# A nanobody against molybdopterin adenylyltransferase

Exposed β-strands flanked by helices pose a double problem: a binder must satisfy backbone hydrogen-bonding groups while covering apolar side chains, without stranding nearby charges. The site on this molybdopterin adenylyltransferase from Actinomycetales was such a surface. All structures and outcomes here were predicted by a model, and none was measured.

Target sequence: MSVAAIPESADILETEIRDALGAGARFILVLGGSGFGVGNYAPEVVRSLVEVEIPGIAEQIRAHGLTNTPLSGLSREVVGVTARDSSGALLVSSPGSRGGALDTLEVVTPLLGAIFHQLDEER

Starting nanobody: DVQLVESGGGLVHPGGSLRLSCAASGRTDNIADVGWFRQAPGKDREFVAAISFILDSTYYADSVQGRFTISRDNDKNSVYLQMNSLKPEDTAVYYCAARNLIIFNFPPGTFAYWGRGTQVTVSS

Predicted complex (target, then binder):
Amino acid sequence: MSVAAIPESADILETEIRDALGAGARFILVLGGSGFGVGNYAPEVVRSLVEVEIPGIAEQIRAHGLTNTPLSGLSREVVGVTARDSSGALLVSSPGSRGGALDTLEVVTPLLGAIFHQLDEER
Amino acid sequence: DVQLVESGGGLVHPGGSLRLSCAASGRTDNIADVGWFRQAPGKDREFVAAISFILDSTYYADSVQGRFTISRDNDKNSVYLQMNSLKPEDTAVYYCAARNLIIFNFPPGTFAYWGRGTQVTVSS
Repeated sequence: MSVAAIPESADILETEIRDALGAGARFILVLGGSGFGVGNYAPEVVRSLVEVEIPGIAEQIRAHGLTNTPLSGLSREVVGVTARDSSGALLVSSPGSRGGALDTLEVVTPLLGAIFHQLDEER
Repeated sequence: DVQLVESGGGLVHPGGSLRLSCAASGRTDNIADVGWFRQAPGKDREFVAAISFILDSTYYADSVQGRFTISRDNDKNSVYLQMNSLKPEDTAVYYCAARNLIIFNFPPGTFAYWGRGTQVTVSS
């Protein structure tokens, strides 16, 4: 069994996220690429960059989207933090549509204070 | 897989105006932000203005606030920078850039796609 090469578009996305982290971004929402079809690698890229997944937030995003469309269940969002302390950033994969992105922000924005308080409180 | 092409640069006298255009093609449906950056000779690229397609909001560097206006035309997949009251200090190569990320600020390193740039020269 051979390991398939990572597609170039996934490498570009990873570089984009790593550059944003290096520039000090602590909350990064990745727009698009969260379905199951060809070219949808954002969940895999985000999963590879987080140290700890927070699957409950992803569940909240999909549940919120279900109030608008049953298609919300087809999305493969991943939510997690890149580290367990004040160096950590929150990464969120999001549906590519404007509506999906706004739904994601609506769920995540109220949680940001608690998430960063916990990361920054680490001793 | 996103291509950006700038146009509208040129030579203008101080106090004049120019309108820059950025045409996007390729896989443009997931673009979150489009920004304008500029680079004068011997200096780092600096942020000029940005528009968020998701938040429907615009952002400006302090040095251009009130003089420049960023806008978009969804029908033509284009973003514009209207530059009024131009000063010699605005002389630079202007770049259009795009990213698929929503984040708090606009460092050049967070933009994945860049145009080749268009020269703006403000001189007597």

Residues are numbered sequentially along each chain, not by an antibody scheme. The nanobody began with CDR3 lying along the target's strand from F27 to L31 and reaching the helix carrying E16, while CDR2 met the helix beginning near R98. Each step mutated the nanobody's parent sequence, meaning the best design up to that point, and was compared with it.

## Step 1: I54V

In CDR2, I54 lay against the target's L31, R98, A101 and L102, and its backbone hydrogen-bonded to R98. The predicted effect of valine was neutral, so the parent sequence stayed. V54 lost the packing against R98 but kept the rest, suggesting that a slightly smaller branched side chain covered this patch adequately.

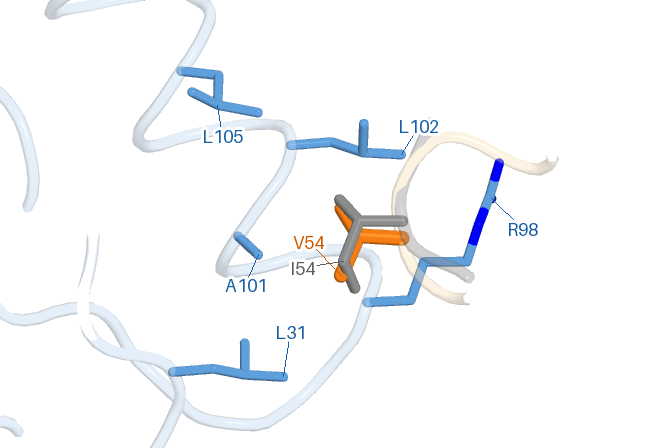
I54V beside target L31, R98, A101 and L102, with the old side chain gray, the new one orange and target residues blue. These views use one predicted model apiece and draw its polar contacts as dashes; a bond that most other predictions lack is treated as absent in the text.

## Step 2: I103E

I103, in CDR3, rested on the target's A25 and I28. Glutamate had a strongly negative predicted effect and was dropped. The model could no longer place the nanobody reliably, probably because a carboxylate pays to shed water and gains nothing from these apolar neighbors.

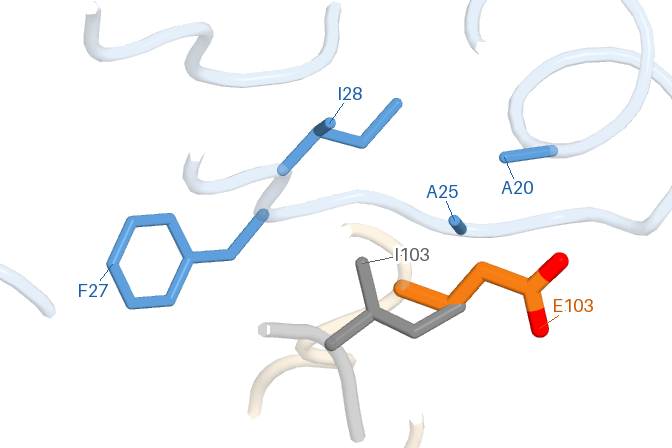
I103E near target A25 and I28.

## Step 3: D56Y+A112V

D56 in CDR2 formed a salt bridge with target R98, and A112 in CDR3 touched target E16. Together the mutations were strongly negative in the prediction, and neither was kept. No dependable binding mode emerged. Losing the charge pair or crowding E16 could have been responsible, but this step could not separate them.

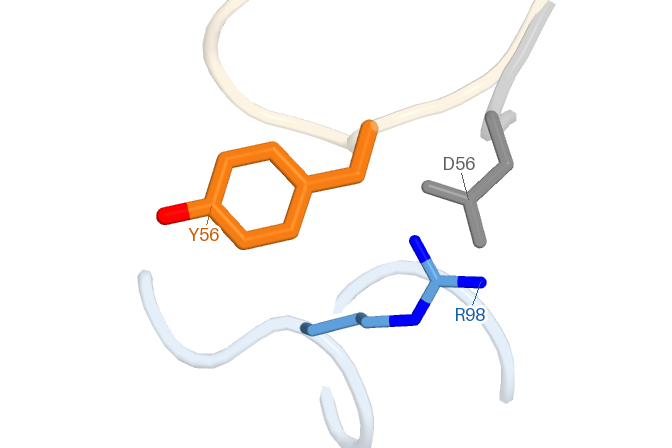
D56Y beside target R98.

## Step 4: I102P

I102 in CDR3 both contacted the target's L29 and paired with it backbone to backbone. For proline the predicted effect was heavily negative, and the mutation was discarded. The complex became uncertain. Proline lacks an amide hydrogen and restricts the backbone, so it likely disrupted the strand pairing.

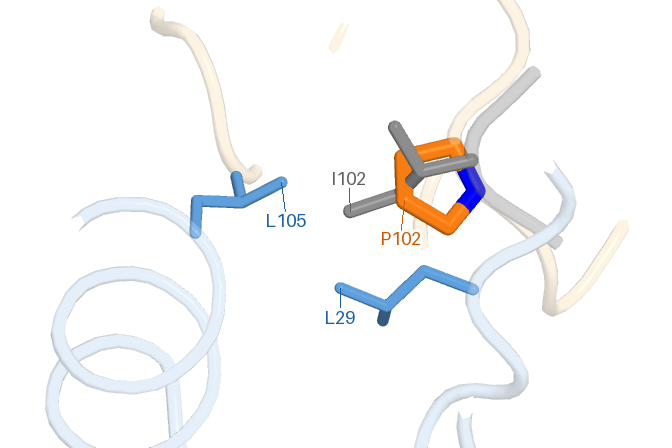
I102P near target L29 and L105, with the variant laid onto the earlier design's pose.

## Step 5: D56Q

This mutation changed only the nanobody's salt-bridge partner for target R98. The predicted effect was negative, and aspartate stayed. The variant had no well-defined placement. Glutamine can hydrogen-bond but carries no charge, so this result and step 3 were both consistent with a useful charge pair here.

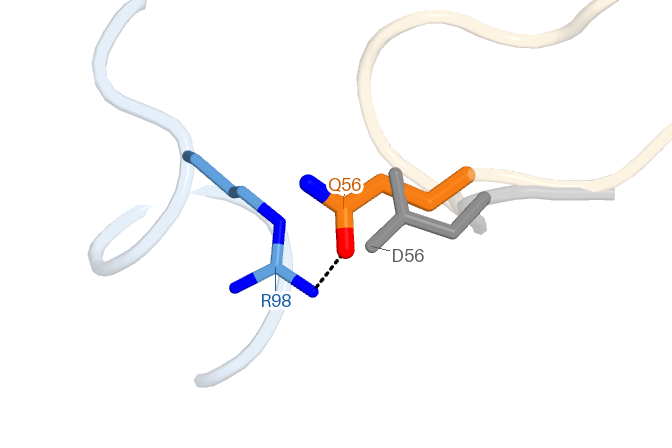
D56Q beside target R98.

## Step 6: I102F

Phenylalanine replaced the isoleucine that lay against target L29 and shared its backbone hydrogen bonding. A large positive effect was predicted, and this became the parent sequence. F102 preserved both interactions and also reached target F27 and L105. Nanobody F104 gained contact with target L112, while I54 stopped packing against R98. The ring probably filled apolar space between strand and helix that isoleucine had left open.

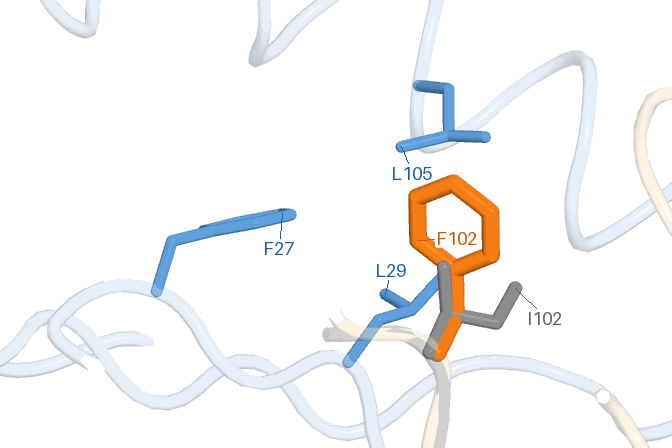
I102F among target F27, L29 and L105.

## Step 7: R99K

R99 in CDR3 only grazed the target's E16. Although lysine kept the charge, its predicted effect was strongly negative, and it was rejected. No trustworthy complex was obtained. So faint a contact did not explain this, though arginine may have supported the loop's own conformation.

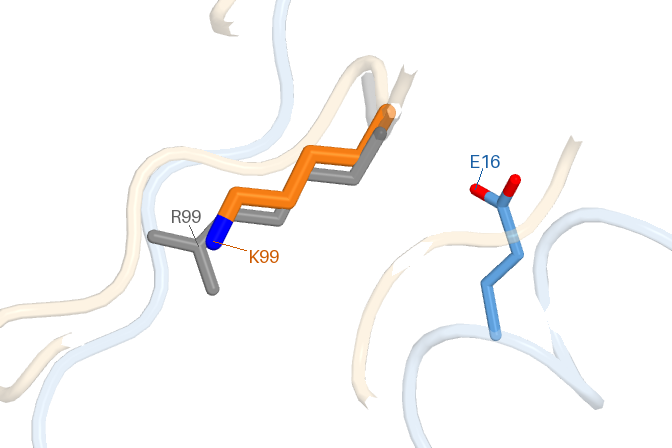
R99K near target E16.

## Step 8: Y113M

Y113, at the end of CDR3, brushed the target's I12. With methionine the predicted effect was negative, leaving the parent sequence in place. M113 found no consistent partner on the target, and nanobody N100 lost its backbone hydrogen bond to E16. The tyrosine may have helped to position the loop.

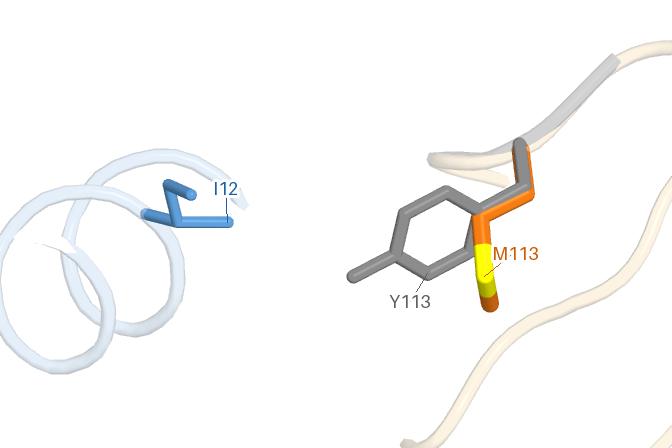
Y113M near target I12.

## Step 9: N100T

The backbone of N100 in CDR3 hydrogen-bonded to target E16 and to the backbone of L31. Threonine had a positive predicted effect and was carried forward. T100 kept the backbone bond to E16 and added another hydrogen bond to it, presumably through its hydroxyl. That apparently outweighed losing both the bond to L31 and nanobody A32's packing against that leucine.

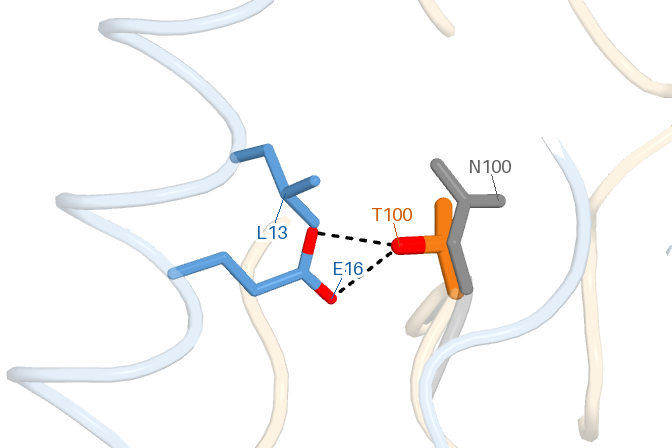
N100T beside target L13 and E16.

## Step 10: N30I

N30 in CDR1 by now made only a glancing contact with target L31. The effect predicted for isoleucine was large and negative, so asparagine remained. I30 settled against target A5, while nanobody I54 lost contact with A101. The new apolar contact may have drawn the binder away from a better seating.

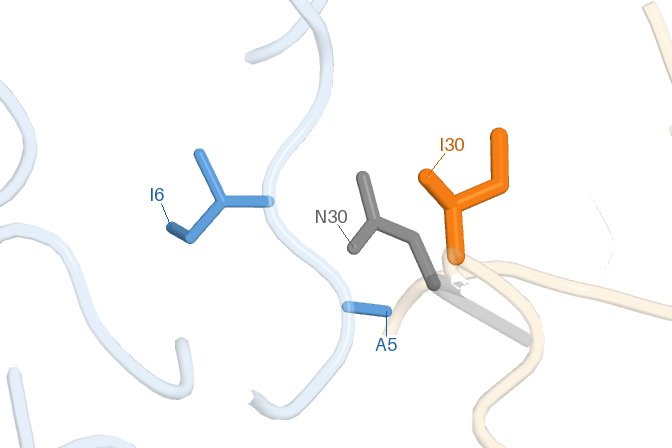
N30I near target A5 and I6, with the old binder laid onto the new pose.

## Step 11: L101Y+Y113N

L101 in CDR3 nestled among target E16, I17, I28 and V30, while Y113 skimmed I12 and E16. The pair had a strongly negative predicted effect and was set aside. The nanobody's position was left unresolved. Tyrosine may have been too bulky for the leucine's pocket, but replacing Y113 had already been unfavorable alone, so neither mutation could be singled out.

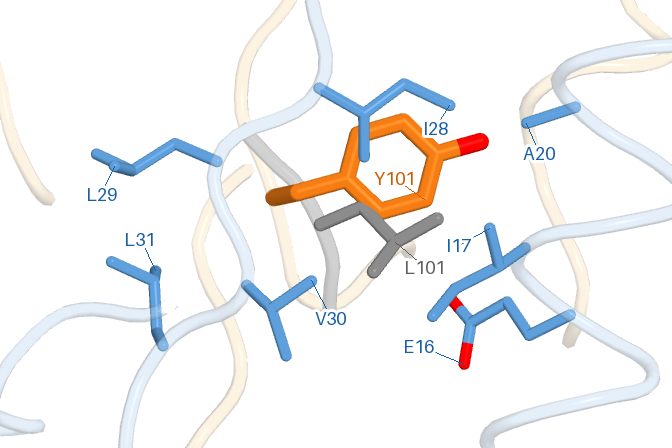
L101Y among target E16, I17, I28 and V30, with the variant laid onto the earlier design's pose.

## Step 12: L101D

Here L101 alone was changed, in its pocket formed by target E16, I17, I28 and V30. Again the predicted effect was strongly negative, and leucine was retained. The model found no convincing arrangement. Aspartate would put a charge among apolar side chains and beside the like-charged E16, a plausible double penalty.

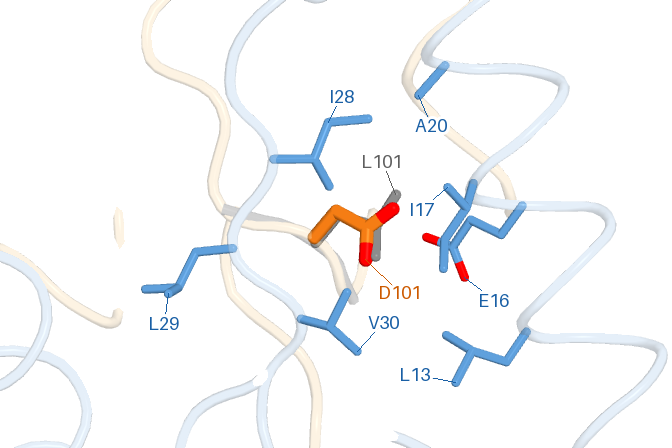
L101D among target E16, I17, I28 and V30, with the variant laid onto the earlier design's pose.

## Step 13: F102V+F104W

F102 covered target F27, L29 and L105 and paired with the L29 backbone, while its CDR3 neighbor F104 touched F27 and L112. This combination was strongly negative in the prediction and went no further. It yielded no reliable complex. Valine probably gave up the space filled in step 6, although a poorly fitting tryptophan could also have contributed.

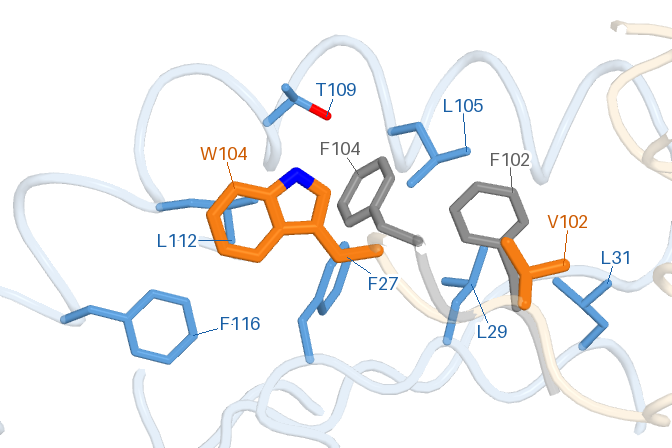
F102V+F104W near target F27, L29, L105 and L112.

## Step 14: A112R

The nanobody's A112 sat against target E16. Arginine was neutral in its predicted effect and was not adopted. R112 still touched E16 but formed no salt bridge. The position evidently had room for a long side chain, yet bringing an opposite charge nearby earned nothing.

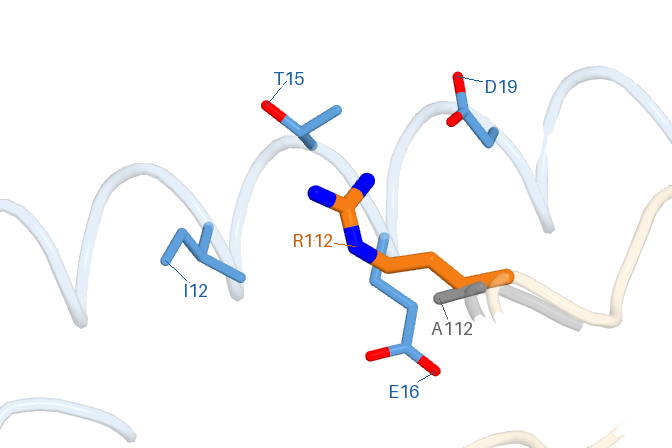
A112R near target E16 and D19.

## Step 15: A32P+I103M

A32 in CDR1 was only just in contact with target L31, and I103 lay against A25 and I28. The predicted effect was positive, and both mutations entered the parent sequence. P32 rested properly on L31, while M103 kept I28 and let go of A25. Proline may have steadied CDR1 and methionine preserved an apolar contact, but their contributions were not separated.

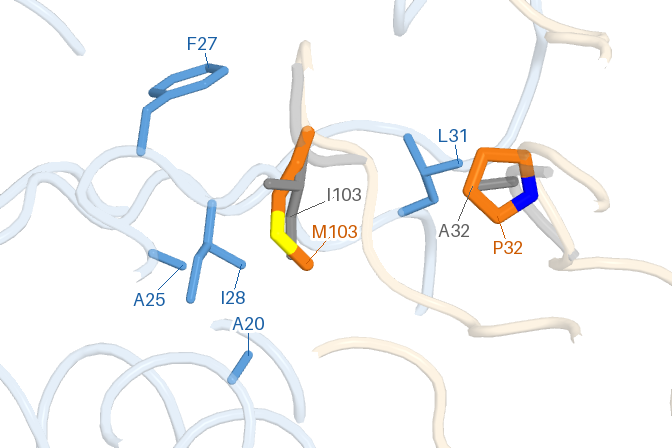
A32P+I103M near target A25, I28 and L31.

## Step 16: I54G

I54 now covered target L31, A101 and L102, with its backbone still bonded to R98. Removing the side chain had a strongly negative predicted effect, and the mutation was rejected. The binding mode became doubtful. Since valine had been tolerated, the likely cost was losing the apolar cover altogether, perhaps along with loosening CDR2.

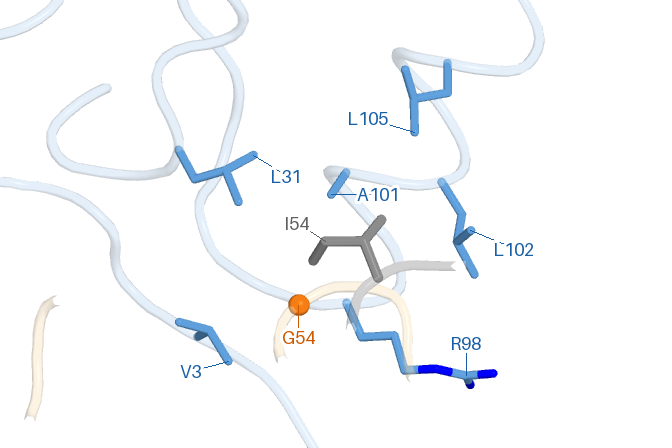
I54G beside target L31, R98, A101 and L102.

## Step 17: G109W

G109 in CDR3 lightly touched target D19, A20 and A23. For tryptophan the model predicted a large negative effect, so glycine stayed. W109 lay against A23, and the surroundings shifted. M103 traded target I28 for A20, I54 traded L31 for R98, and T100 gained a backbone bond to L31. The bulky ring probably displaced the binder from apolar contacts worth more than the new ones.

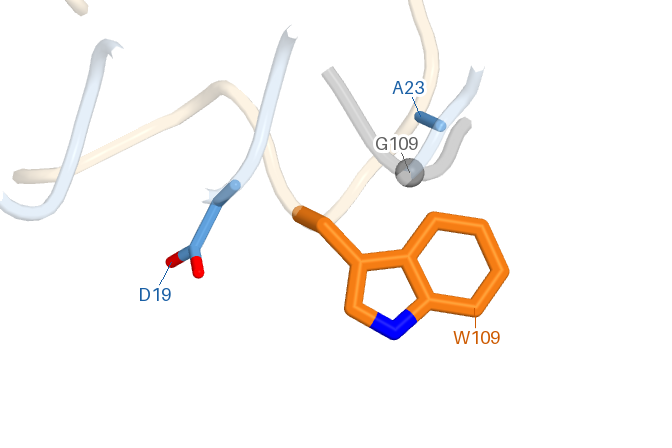
G109W beside target D19 and A23.

## What the predictions favor at this site

The best design came from step 15 and carried A32P+N100T+I102F+I103M. Its predicted effect relative to the start was strongly positive, and its interface was modelled with confidence.

Final nanobody: DVQLVESGGGLVHPGGSLRLSCAASGRTDNIPDVGWFRQAPGKDREFVAAISFILDSTYYADSVQGRFTISRDNDKNSVYLQMNSLKPEDTAVYYCAARTLFMFNFPPGTFAYWGRGTQVTVSS

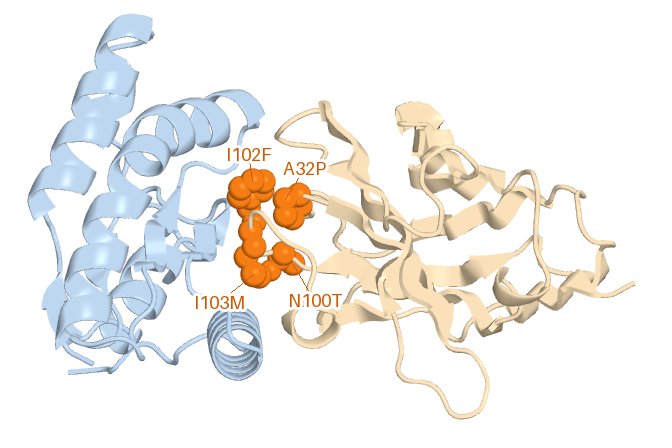
The final complex, with the target pale blue, the binder pale orange and side chains that differ from the start as orange spheres.

The predictions favored a CDR3 that paired with the target's L29 backbone and laid apolar side chains on both sides of that strand. On the binder, this meant leucine at 101 against target I17, I28 and V30, phenylalanine at 102 against F27, L29 and L105, and methionine or isoleucine at 103 against I28. Binder F104 added contact with F27, and T110 with A20.

Around this core, the model preferred threonine at binder position 100 to hydrogen-bond with target E16, and isoleucine or valine at 54 to cover L31, A101 and L102. Proline at 32 also met L31, though it was tested only alongside I103M. The backbones of binder F53 and I54 engaged target R98. Aspartate at 56 was favored over glutamine, although its salt bridge was not among the final contacts.

The predictions argued against acidic side chains at binder positions 101 and 103, proline at 102, glycine at 54, isoleucine at 30 and tryptophan at 109. They also favored keeping R99 and Y113, whose light contact with the target was a poor guide to the cost of replacing them.